The binder covered a surface of a gammaproteobacterial DUF1820 family protein where strands, loops and short helical stretches present a mix of aromatic, aliphatic and polar residues. All structures and binding effects described here were computed, and would need experiments to confirm them.

Target sequence: MVKQKIYKIKFFQVGEVYEIYAKNIYQSDFYAFLEIDGYIFDTKNNLVVDTSEEKLKAEFLNVQKTLLPINSIVRIDVVNEIGKSKISKADSKNLAQFPINIVPDKTK

Starting minibinder, 66 residues: SDEREFKLELMRQMMENFFATRALQFEALDKENGGLSDEQKREFMRSFRPELRDLMRMVRALMRQQ

Predicted complex (target, then binder):
């Protein structure tokens, strides 16, 4: 029973914490960068309009792929189902919490 | 040269994100404490020294990559 892997990526960007879902993560040809594409924003059980997720959909609308420096990544989870993407303000608790999670190297 | 210029942009983004994040941590601590003493400021700066070393190692490796 083969399912598409879904990655939840949590990362810092200029004082904000992003939580997004994507189908594809791979090591970049550029050292210390991760590449992400295949963004997922569809949650069928939304009973309330979530302006954070709508803002993220607009932000990534024309983005083919994203290169993230590894030191901006809080953690990466392989998840069974998508959740809501969101942006929140970074605080000292979030900024101190998590080491960078390493994605398997596909170039070796 | 296009690759080198792109690497310089990647380096700039990496450094900007690092320092912007640390500036926000400082602001949060300063606000929570009603101001920080000079010693508290020095301790804050010392606490990021290992991370700055790691950042500079990553930058060096990025720029040396063929």

Each candidate was made from the best design so far, called the template.

## Candidate 1: A61R

Ala61 sat in helix 2 of the starting binder, which had no reliable placement on the target. With A61R, binding was predicted to be better, and this became the template. Arg61 lay against target Tyr31, suggesting that the longer side chain reached an aromatic surface alanine could not.

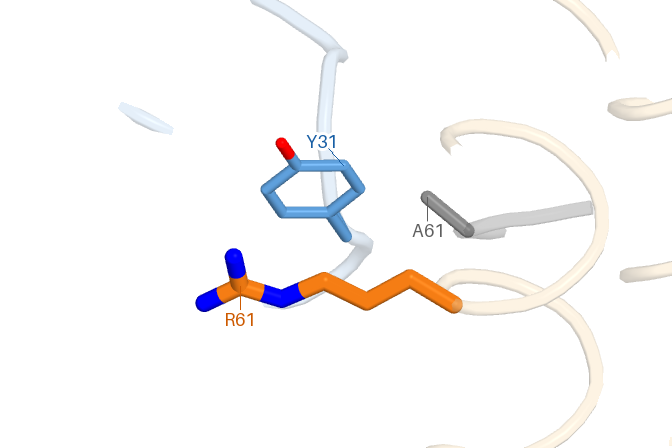
A61R beside target Tyr31, with the old side chain gray, the new one orange and the target in blue. The close-ups each come from a single predicted structure, whose polar contacts are dashed; the text follows the consensus of the predictions, so the two can differ.

## Candidate 2: M58I

Met58, in helix 2, also rested on target Tyr31. M58I gave a worse predicted binder and was dropped. Ile58 still touched Tyr31, but its rigid branch may have fitted the ring less well than flexible methionine.

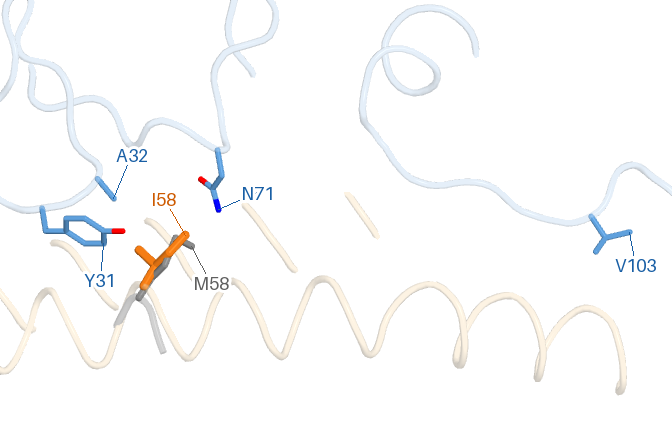
M58I with target Tyr31, Ala32, Asn71 and Val103.

## Candidate 3: F18L/A28F/Q65I

In helix 1, Phe18 grazed target Asn71 and Ala28 grazed target Leu95. Gln65, in the binder's tail, touched target Phe30 and hydrogen-bonded to the backbone of Asp29 and Tyr31. Engineering in F18L/A28F/Q65I made a far looser predicted partner, so the template stayed. No dependable pose emerged. Isoleucine cannot form those side-chain hydrogen bonds, though any of the three substitutions could have been responsible.

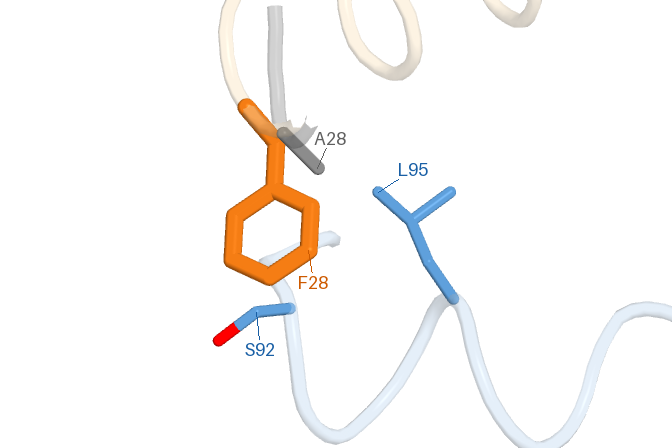
A28F laid onto the template's pose, with target Ser92 and Leu95.

## Candidate 4: L55Y

Leu55, in helix 2, only brushed target Asn71. Compared with the template, L55Y showed a large loss of predicted affinity and was discarded. The binder's placement became uncertain, perhaps because the bulky ring disturbed the packing of its own helices.

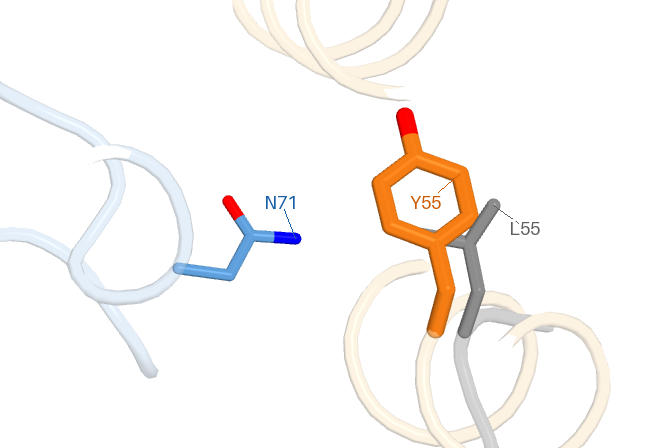
L55Y beside target Asn71.

## Candidate 5: L24K

Leu24, in helix 1, leaned on target Leu95. With L24K in place, the binder was predicted to roughly match the template, which was retained. The pose shifted and Lys24 met target Gly15. Binder Glu32 and Arg61 gained hydrogen bonds to target Ser92 and Tyr31, and binder Phe44 reached target Phe98. Lost contacts with target Val14 and Ile100 may have offset these gains.

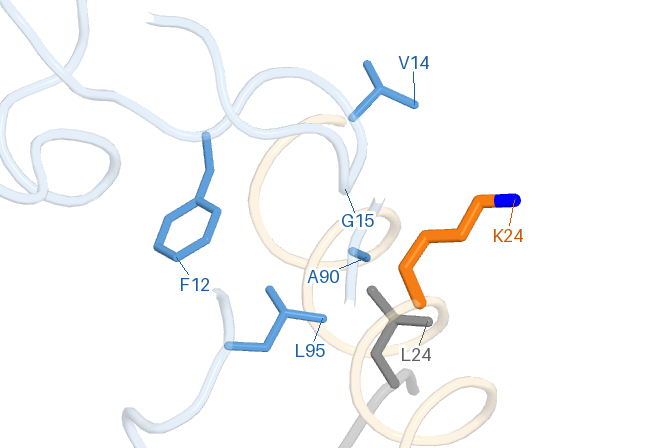
L24K with target Phe12, Val14, Gly15, Ala90 and Leu95.

## Candidate 6: L10V

Leu10, in helix 1, nestled among target Phe30, Phe33 and Leu67. When L10V was made, binding was expected to be far poorer, and leucine stayed. The candidate had no convincing pose, probably because valine was too short, or the wrong shape, for this hydrophobic cluster.

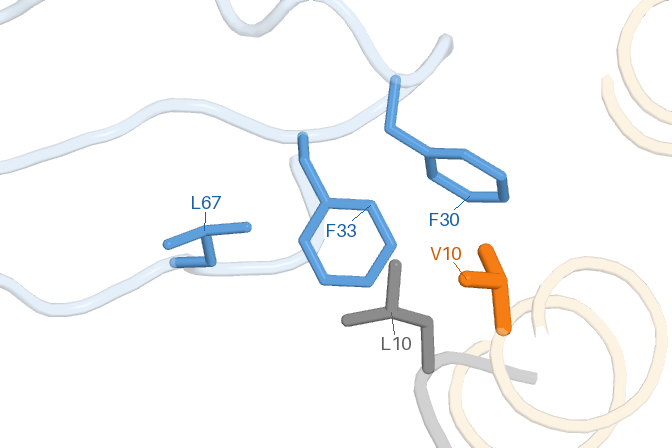
L10V with target Phe30, Phe33 and Leu67.

## Candidate 7: R53F

Arg53, in helix 2, made no consistent contact with the target. R53F brought essentially no change in predicted binding and was not kept. Phe53 did not engage the target either, which likely explains why swapping a charge for a ring mattered so little.

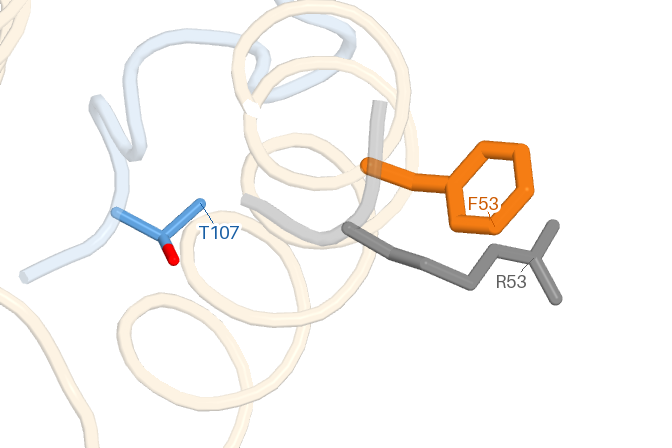
R53F with target Thr107.

## Candidate 8: Q25Y

Gln25, in helix 1, touched target Ile100. Built with Q25Y, the binder was modelled as an about equally tight partner, and the template stood. Tyr25 spanned target Leu95 and Ile100, and binder Glu32 gained a hydrogen bond to target Ser92. The contacts did not explain the lack of benefit.

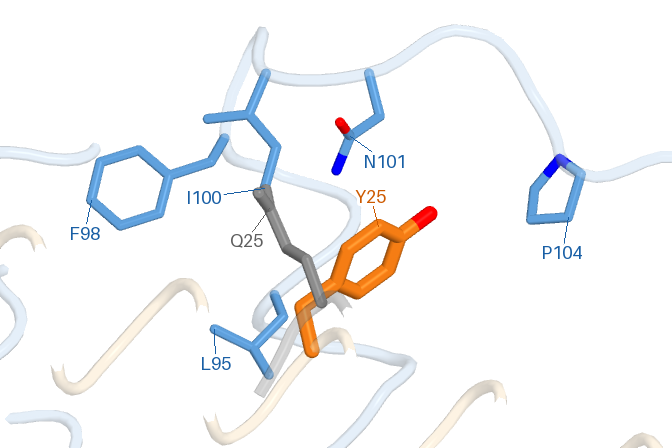
Q25Y with target Leu95, Phe98, Ile100, Asn101 and Pro104.

## Candidate 9: M14I

Met14, in helix 1, lay against target Phe33 and Pro69. Relative to the template, M14I lost computed affinity and was set aside. It could not be placed reliably, hinting that this spot suited a long, unbranched side chain.

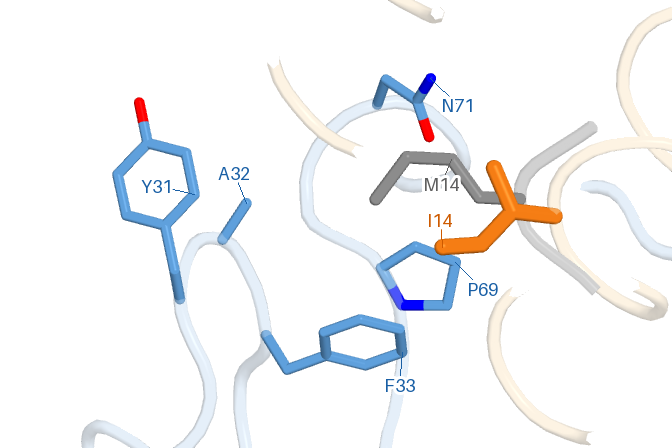
M14I with target Tyr31, Ala32, Phe33, Pro69 and Asn71.

## Candidate 10: L10H

L10H replaced the leucine lodged against target Phe30, Phe33 and Leu67. With histidine there, the binder was predicted to fall far short of the template, which remained. No trustworthy pose was found, and a flat, polar ring was presumably a poor match for such greasy neighbours.

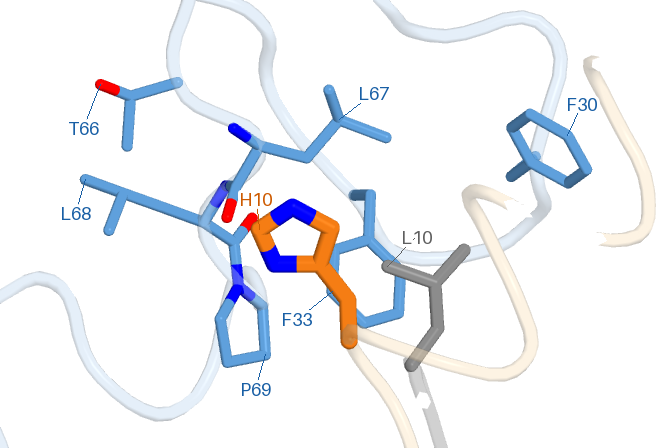
L10H laid onto the template's pose, with target residues including Phe30, Phe33 and Leu67.

## Candidate 11: E3R/Q13Y/F48V

In helix 1, Glu3 skimmed target Phe30 and Gln13 touched target Pro69, while Phe48 in helix 2 had no lasting target contact. With E3R/Q13Y/F48V, binding was expected to improve, and all three were carried forward.

Arg3 rested on target Phe30. Binder Tyr13 kept the Pro69 contact and added packing and a hydrogen bond with target Gln13. Val48 stayed unengaged, and binder Glu51 lost target Ile100. The helix 1 contacts offered a plausible explanation, but no substitution was tested alone.

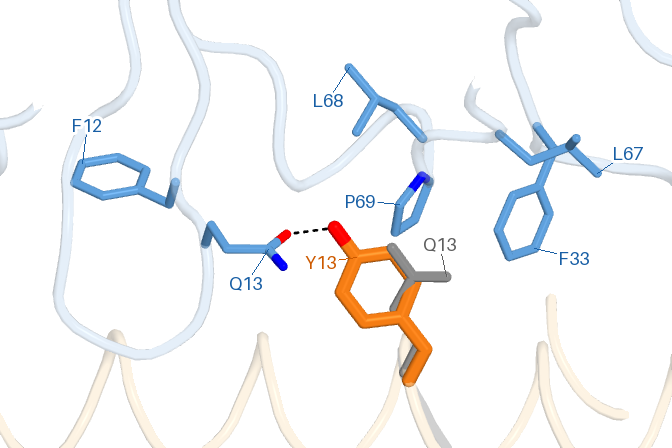
Binder Q13Y with target Phe12, Gln13, Phe33, Leu67, Leu68 and Pro69.

## Candidate 12: M14I/R22P/L29F

Along helix 1, Met14 contacted target Phe33 and Pro69, Arg22 target Phe98, and Leu29 target Ile102. M14I/R22P/L29F yielded a far worse predicted binder and was dropped. Its pose was unresolved. M14I had already been unfavorable alone, and a mid-helix proline may have added backbone distortion, though its effect could not be separated from that of L29F.

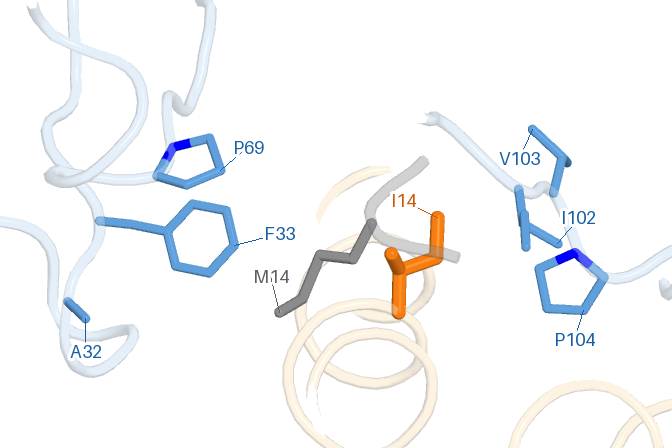
M14I with target Ala32, Phe33, Pro69, Ile102, Val103 and Pro104.

## Candidate 13: A20S/L24I/Q25Y

In this template's helix 1, Ala20 touched target Val14, Leu24 target Gly15, and Gln25 target Leu95 and Ile100. Engineering in A20S/L24I/Q25Y produced a tighter predicted partner and a new template.

Ser20 only grazed Val14, which binder Glu16 no longer touched. Ile24 stayed on Gly15, and Tyr25 lay against target Asp91 and Leu95. Since Q25Y alone had been neutral on the earlier template, the gain may have come from its companions or from the combination.

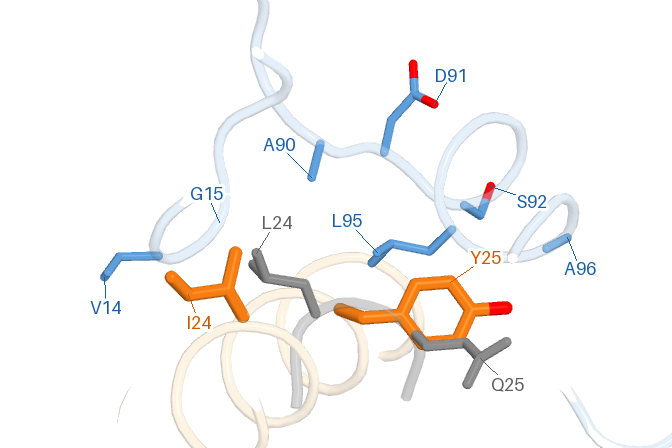
Q25Y and L24I with target residues including Val14, Gly15, Asp91 and Leu95.

## Candidate 14: Y13V/I24L/Q65L

Binder Tyr13 engaged target Gln13 and Pro69, and Ile24 covered target Gly15. Gln65 touched target Phe30 while hydrogen-bonding to the backbone on either side of it. Against the template, Y13V/I24L/Q65L showed a large drop in predicted affinity and was rejected.

Val13 kept only Pro69, Leu24 merely brushed target Gly15 and Leu95, and Leu65 had no stable contact. Binder Asn17 gained target Ser72 but lost its hydrogen bond to the Val14 backbone, and binder Met58 left target Asn71. Losing hydrogen bonds at several sites probably contributed.

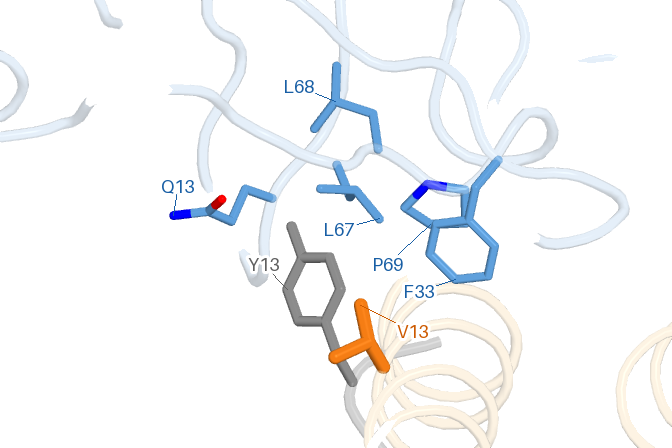
Y13V with target Gln13, Phe33, Leu67, Leu68 and Pro69.

## Candidate 15: L10I

L10I exchanged the leucine facing target Phe30, Phe33 and Leu67 for its isomer. With it in place, the binder was predicted to underperform the template by a wide margin, so Leu10 remained. No reliable pose survived. As size and hydrophobicity hardly changed, shape or leucine's greater preference for helices seemed to matter.

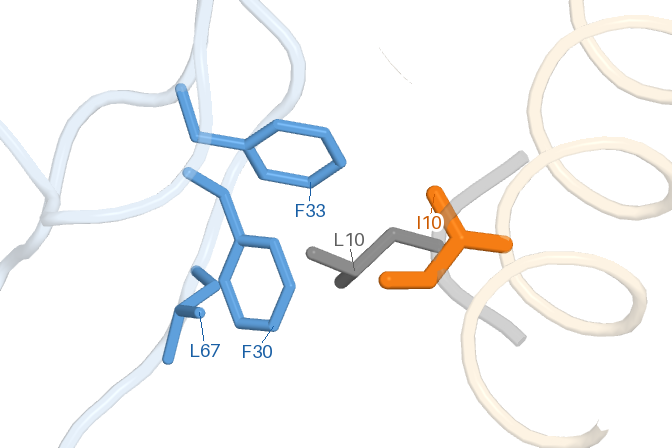
L10I with target Phe30, Phe33 and Leu67.

## Candidate 16: E43Q

Glu43, in helix 2, had no persistent target contact. Once E43Q was made, binding was computed to be better, and the substitution was kept. Gln43 packed against target Val103 and hydrogen-bonded to its backbone, while binder Gln40 gained contact with target Ile102. A neutral amide can donate hydrogen bonds and is easier to bury than a carboxylate, which likely suited this hydrophobic loop.

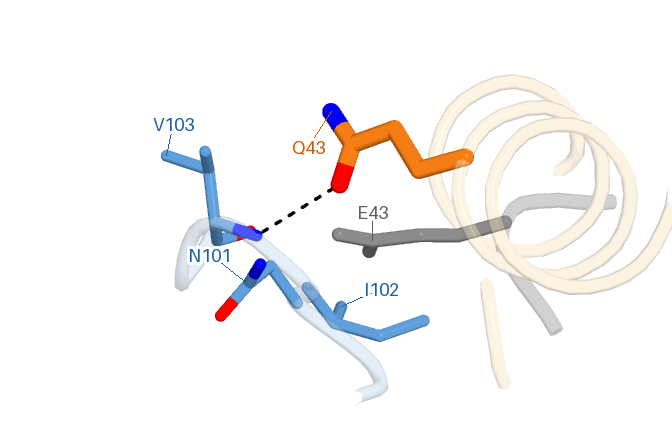
E43Q with target Asn101, Ile102 and Val103.

## The resulting design and what the target favored

Candidate 16 was the best overall, carrying E3R/Q13Y/A20S/L24I/Q25Y/E43Q/F48V/A61R. It had a confidently modelled interface and was predicted to bind far better than the start.

Final sequence: SDRREFKLELMRYMMENFFSTRAIYFEALDKENGGLSDEQKRQFMRSVRPELRDLMRMVRRLMRQQ

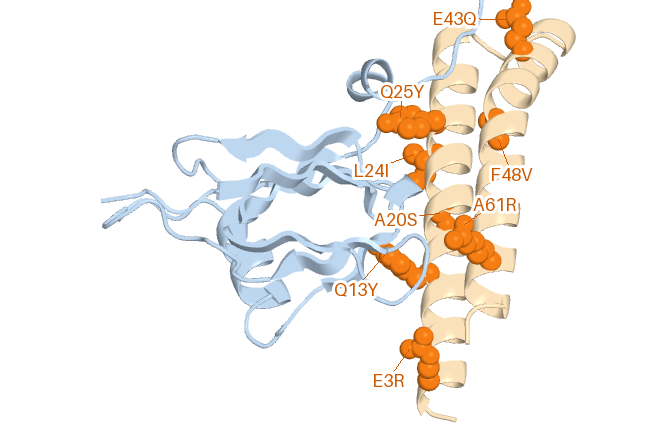
The final complex, with the target pale blue, the binder pale orange and side chains that differ from the start as orange spheres.

The predictions favored a closely fitted hydrophobic core: binder Leu10 against target Phe30, Phe33 and Leu67, and a flexible Met14 against target Phe33 and Pro69. Target Tyr31 was best served by the binder's long Met58 and Arg61. Further along, binder Tyr25 ended up on target Phe12, Ala90, Leu95 and Phe98, and binder Phe44 on target Ile100 and Ile102, although neither ring was shown to be necessary.

Around that core, they favored neutral hydrogen-bonding side chains, most clearly binder Gln43 at the backbone of target Val103. Binder Tyr13 at target Gln13, and binder Gln65 at the backbone of target Asp29 and Tyr31, had support only from combined substitutions. The changes to avoid in the binder, by these predictions, were beta-branched residues at 10, 14 and 58, histidine at 10, tyrosine at 55 and, less certainly, proline within helix 1 or an aliphatic residue at 65.